# Mutating a nanobody against an Acidobacteriota response regulatory domain

The target was a response regulatory domain-containing protein from Acidobacteriota, possibly a single domain of it: MKPLNVVIAQRECKTAETLARDLQNHFKMIAVARDLEEMRRTVPKHRADVAIIDLEAASLIEVDQLRREYPELTIVCTHRLADEGMWQAALSSGAQDCCHPSDVRSIVLAASRTQVMSRTTAA

The starting binder was a nanobody: QVQLQESGGGLVQPGGSLRLSCAASGLTVSNYTMGWFRQAPGKEREFVAMIRSIDGSTDYADSVKGRFTISRDNGKNTVYLQMDSLKPEDTAVYYCAASRIYTDNMASPRLYGSWGQGTQVTVSS

In silico complex, binder last:
């Protein structure tokens, strides 16, 4: 188990509950937000270390804005069509990775990595 | 190891009151969503009440609203269920549960990863 607080942004209720249950043994706390507006309130409320953002719930512009607003927040995007193009677009917006929402192993690995890309850009 | 230990169950007359306690070890109750569930013989486990982590917001099953009150004492690491105006249909084994998940609907037992052994409440004349 990682000592990290995680927030999930997922519009579809069943998908959010399934992902939260699958992640609950990997992280300290899992909070669920239905959209990015709720996510913005939830991040400070729960002192989130990681945001897992489904790209059907938020745009990449909104991901970039969240990244700039919370520089210490690790962002992992999810999408059902997490191909190379979507992956590159997510990284360009400040995400650590873009994974399929059912790929719990990849999500946990991405959420646990140190934020090197944003630190490298700043240096 | 996480352990949840319920106490305070027993036999009580209709209209009476009981207070259940759930003492936790291996977790801090203010950091978890804590819930009470109950199960009567031949029935599925049903939601009774919960108190959310962090903000302490609560929800109740419609069948117990106005009669039952969930609370927590962070200093004793304990969650309580005050049960007033008890009815025979409240007869069940009552379970304490804990979850790392925070969401609007915490009434599903599947969202809770830790469970106590249960305490019997019997409401009978």

Numbering is sequential along each chain, rather than by an antibody scheme. All structures and binding outcomes here were computed, and none was measured.

The site centred on a target strand, whose I30 and V32 formed backbone hydrogen bonds with binder CDR3 residues R100 and Y102. On one flank, CDR3 covered the target's helical residues E17, A20, R21 and Q24. On the other, Y102 reached target K45 and H46, and D55 of CDR2 formed a salt bridge with K45.

## R100→N

With R100→N in CDR3, the modelled interface improved. Arginine had rested against target M1 and hydrogen-bonded to the backbone of K28. Asparagine gave up M1 but bonded to the target backbone at Q24, F27 and K28, keeping the main-chain link to I30. Its short amide apparently fitted this turn well, and it was carried forward.

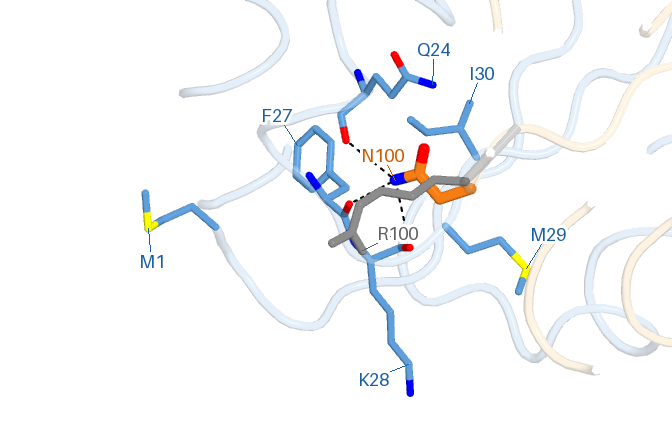
R100→N near target M1, Q24 and F27 to I30, with the old side chain gray, the new one orange and target residues blue. Only one of the repeated predictions is pictured each time, with dashes for its possible hydrogen bonds; the discussion ignores those that don't recur across predictions.

## T103→I

The CDR3 mutant T103→I ranked about level with the best design so far and was not kept. Both side chains lay against target V32, so the more hydrophobic one found no new partner.

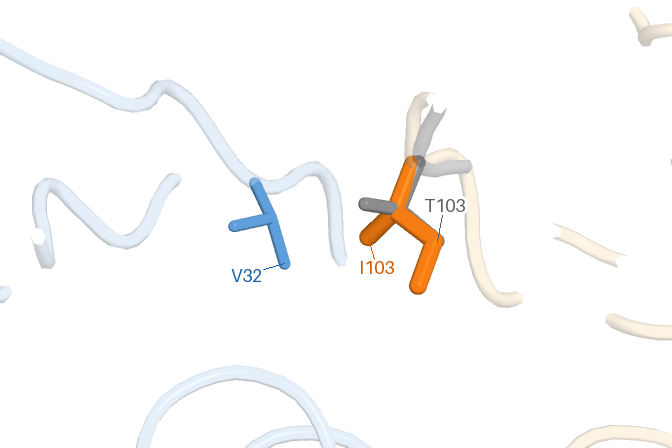
T103→I beside target V32.

## D55→Q, Y102→Q and Y112→N

Together, D55→Q, Y102→Q and Y112→N scored far below the best design so far. They removed the charge paired with target K45, the ring lying on A31 and H46, and a CDR3 tyrosine that grazed Q24. The mutant could not be placed reliably, and the three effects could not be separated.

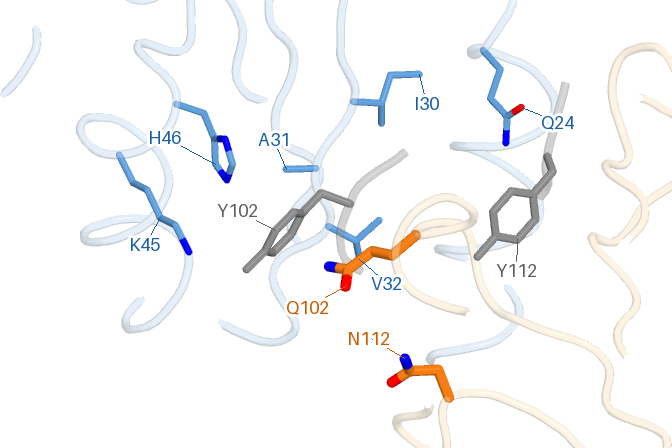
Y102→Q and Y112→N with target Q24, I30 to V32, K45 and H46.

## D104→R

The predicted effect of D104→R in CDR3 was strongly negative. Aspartate had sat near the like-charged target E38, but also formed a salt bridge with R34. Reversing the charge probably turned that bridge into a repulsion, though no dependable arrangement emerged to confirm it.

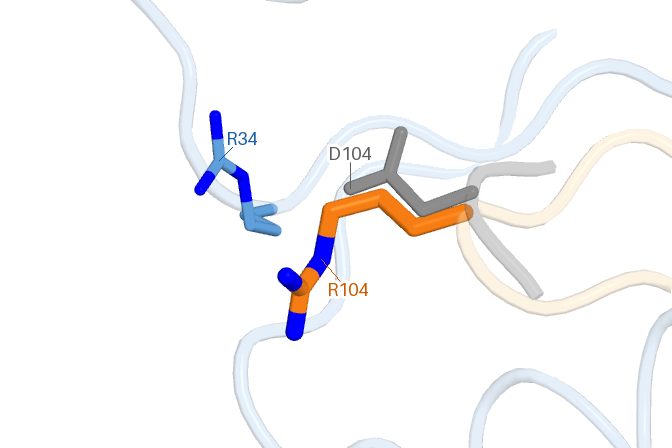
D104→R overlaid on the earlier design's pose, beside target R34.

## Y102→G

Y102→G made the modelled interaction much weaker. Glycine kept the backbone bonds to target I30 and V32 but lost the contacts with A31 and H46 and the hydrogen bond to K45. Binder I101 gained a contact with target R21, yet neither this nor the backbone pairing seemed to make up for the ring.

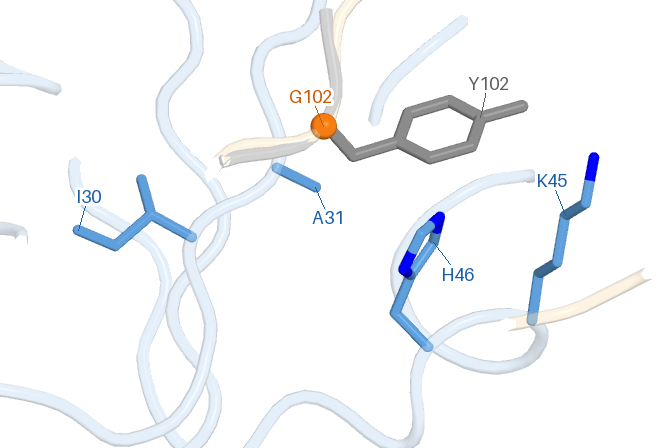
Y102→G with target I30, A31, K45 and H46.

## Y112→Q

The Y112→Q mutant ranked far worse, and its position on the target became uncertain. The tyrosine had only brushed target Q24, so the contacts did not explain the loss. It may have supported the shape of CDR3.

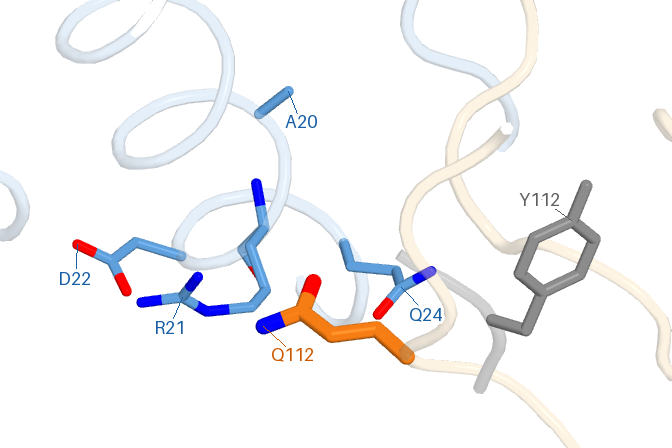
Y112→Q overlaid on the earlier design's pose, near target A20, R21, D22 and Q24.

## Y102→W

Y102→W left the ranking essentially unchanged, and tyrosine stayed. Tryptophan preserved the backbone bonds and covered target A31 and H46, but made no hydrogen bond to K45. A large aromatic face may therefore have mattered more than the hydroxyl.

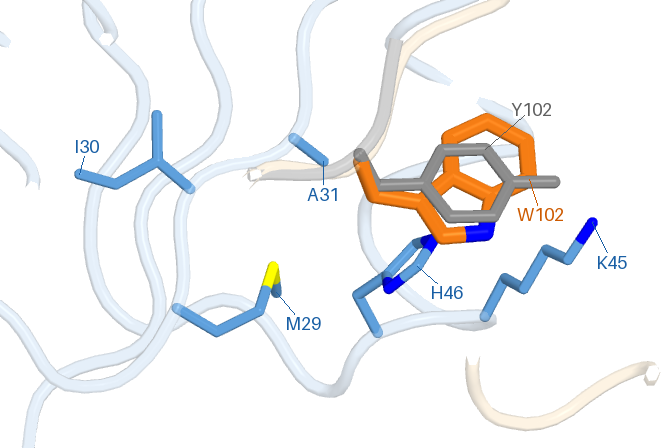
Y102→W with target M29 to A31, K45 and H46.

## I101→E

The modelled interface deteriorated sharply with I101→E in CDR3. Isoleucine had nestled against target A20 and Q24, whereas the mutant found no convincing placement. Burying a carboxylate against that helix was probably costly.

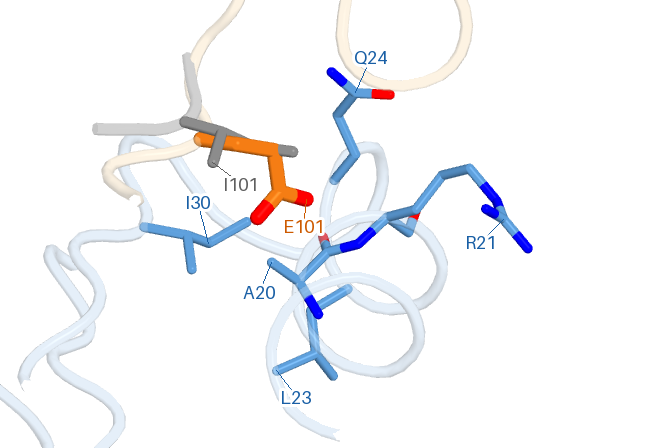
I101→E overlaid on the earlier design's pose, among target A20, R21, L23, Q24 and I30.

## N31→D, T103→I and R110→S

Combining N31→D, T103→I and R110→S scored above the best design so far, and all three were carried forward. In CDR3, serine replaced a positive charge close to target R21 with a hydrogen bond and close contact to it. I103 now touched target E17 as well as V32, while binder position 31 in CDR1 had no persistent contact before or after. Relief of repulsion was a plausible cause, particularly as T103→I alone had been neutral, but R110→S was never isolated.

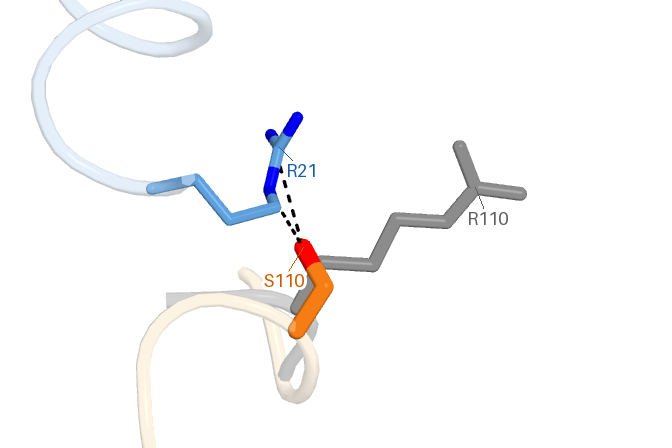
R110→S beside target R21.

## N100→R, D104→N and S110→E

The mutant carrying N100→R, D104→N and S110→E ranked far worse, with no well-defined complex. It had lost the amide that bonded to the target backbone, the charge paired with target R34 and the serine that engaged R21. Any of these could have contributed.

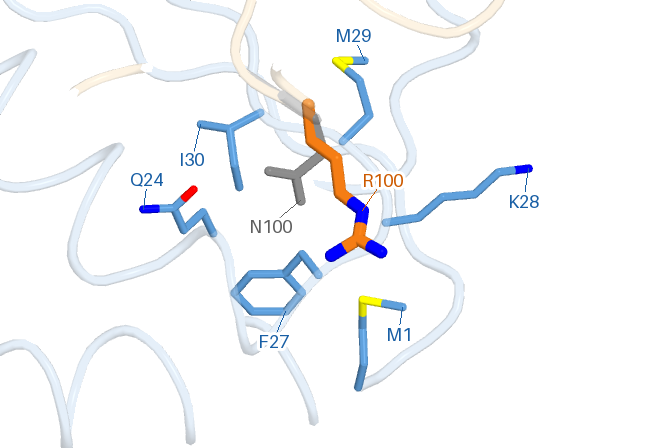
N100→R with target M1, Q24 and F27 to I30.

## S53→W, N100→R and I103→L

S53→W, N100→R and I103→L together had a negative predicted effect. Leucine retained target E17 and V32, and tryptophan in CDR2 made no lasting contact where serine had skimmed H46. Arginine regained target M1 but lost asparagine's bonds to the backbone of Q24, F27 and K28. That seemed the likeliest cost, and a new salt bridge from binder D31 to target K28 did not rescue the combination.

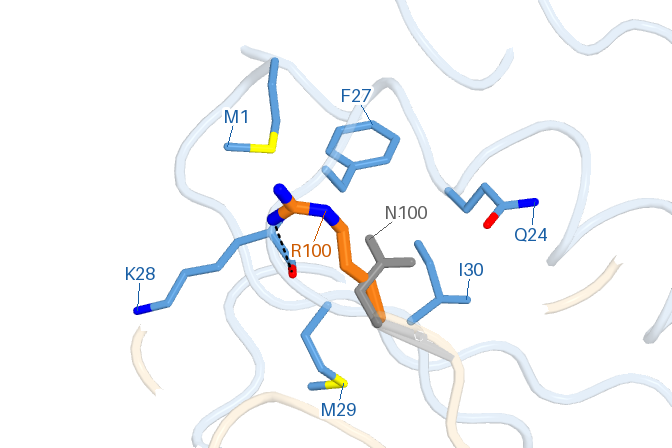
N100→R near target M1, Q24, F27, K28, M29 and I30.

## N100→H, Y102→Q and D104→Y

With N100→H, Y102→Q and D104→Y, the modelled interaction got much weaker. The original side chains had engaged the target's turn around F27, the A31 and H46 surface, and R34, respectively. The resulting geometry was too uncertain to show which change mattered most.

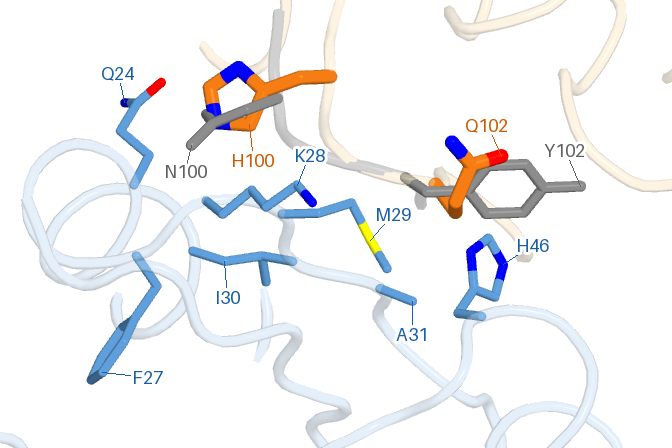
Y102→Q and N100→H with target Q24, F27 to A31 and H46.

## D55→W

D55→W scored far below the best design so far. The salt bridge to target K45 vanished, and tryptophan found no stable partner. Binder Y102 also lost its hydrogen bond to K45, while gaining contact with target M29. The aspartate may have held the lysine where both binder residues could reach it.

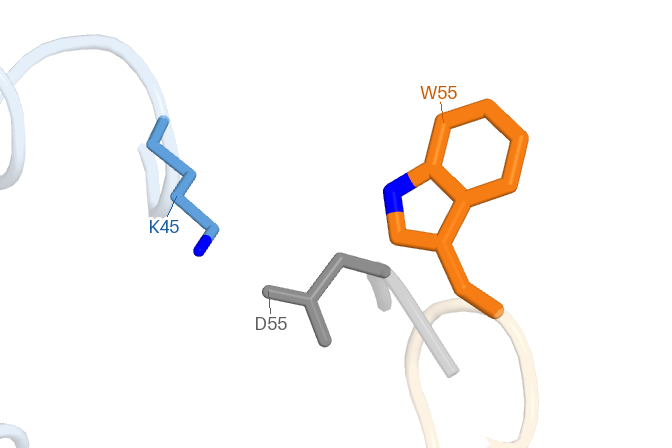
D55→W beside target K45.

## Y102→A

The modelled interface deteriorated with Y102→A. Alanine kept the backbone bonds and still touched target A31, but reached neither H46 nor K45. Elsewhere, binder L111 gained a backbone hydrogen bond to target Q24. The remaining methyl contact might explain a milder loss than with glycine, although the two mutants had different parents.

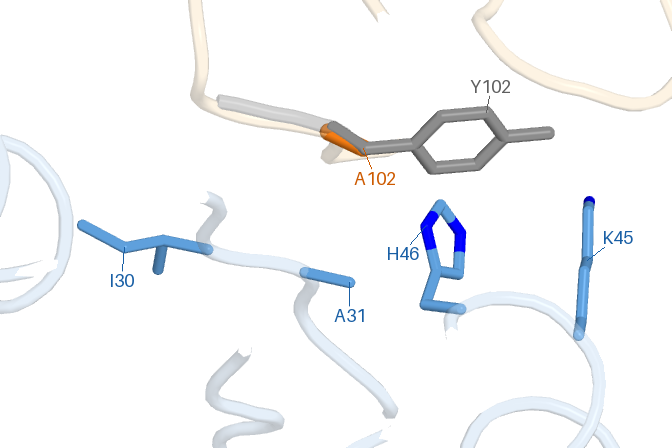
Y102→A with target I30, A31, K45 and H46.

## N100→H

On its own, N100→H ranked far worse and gave no trustworthy placement. The bulkier ring probably could not reproduce asparagine's hydrogen bonds to the target backbone at Q24, F27 and K28.

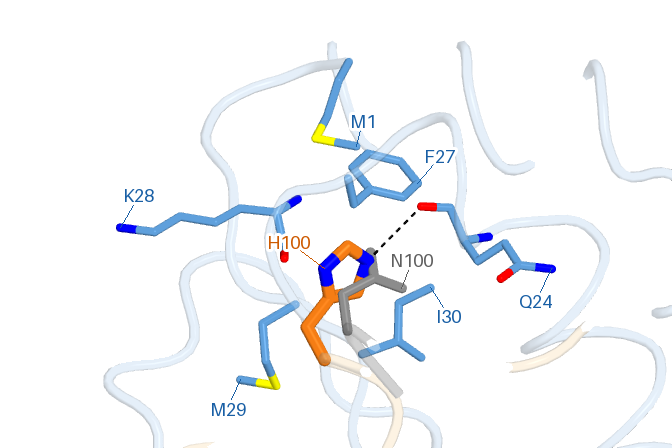
N100→H near target M1, Q24 and F27 to I30.

## I103→F

I103→F made the modelled interaction stronger and was carried forward. Phenylalanine kept target E17 and V32 and extended to C13 and A16. The ring appeared to fill a space between helix and strand that threonine, isoleucine and leucine had left open.

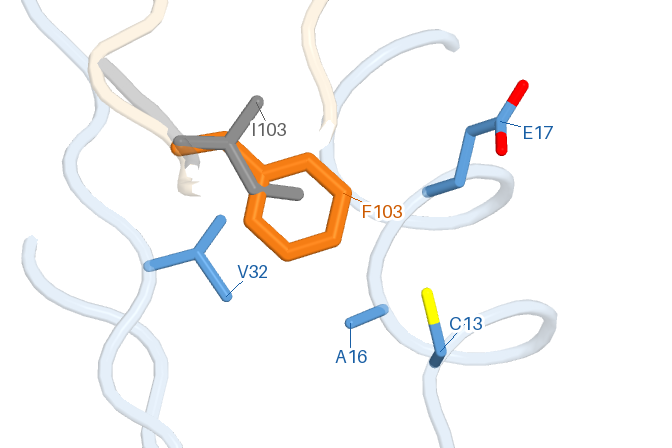
I103→F among target C13, A16, E17 and V32.

## Y102→H, F103→G and D104→E

The combination of Y102→H, F103→G and D104→E scored below the best design so far. Histidine kept the backbone bonds and touched target M29, A31 and H46, but did not bond to K45. Glycine retained only a glancing contact with target V32, and glutamate lost the R34 bridge while remaining near E38. Binder D55 and S110 also lost their close fit against target K45 and R21, respectively. No single mutation could be blamed.

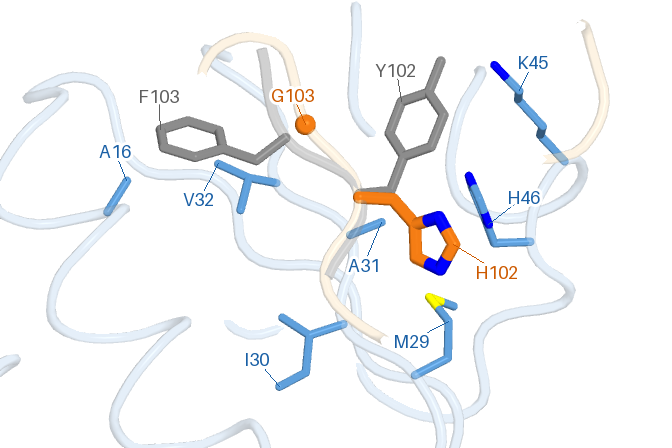
Y102→H and F103→G with target A16, M29 to V32, K45 and H46.

## The final design and what the target favored

The best design overall carried N31→D, R100→N, T103→F (by way of isoleucine) and R110→S. It ranked far better than the start, with a confidently predicted interface.

Its sequence was: QVQLQESGGGLVQPGGSLRLSCAASGLTVSDYTMGWFRQAPGKEREFVAMIRSIDGSTDYADSVKGRFTISRDNGKNTVYLQMDSLKPEDTAVYYCAASNIYFDNMASPSLYGSWGQGTQVTVSS

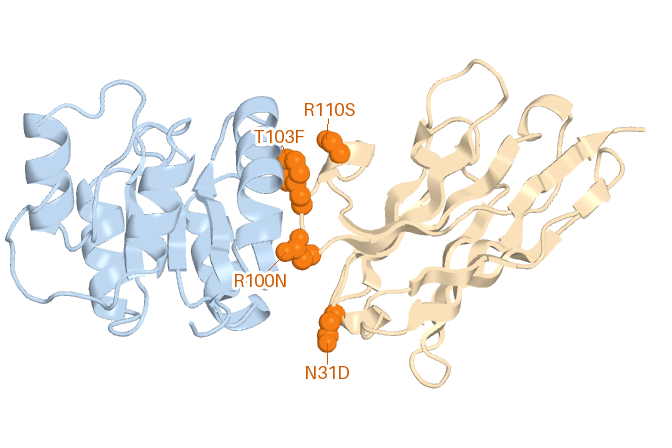
The final complex, with the target pale blue, the binder pale orange and side chains that differ from the start as orange spheres.

The predictions favored a CDR3 whose backbone paired with target I30 and V32, with side chains fitted to either flank. That meant asparagine at 100 for the target's backbone around F27, hydrophobic isoleucine at 101 against A20, a large aromatic at 102 over A31 and H46, and phenylalanine at 103 reaching C13 and A16. Around this core, they favored aspartates at binder positions 55 and 104, facing target K45 and R34, and, less certainly, a small polar residue at 110 beside target R21.

They disfavored histidine or arginine at 100, a negative charge at 101, small residues at 102, charge reversal at 104 and tryptophan in place of D55. They also favored leaving binder Y112 intact, even though it hardly met the target.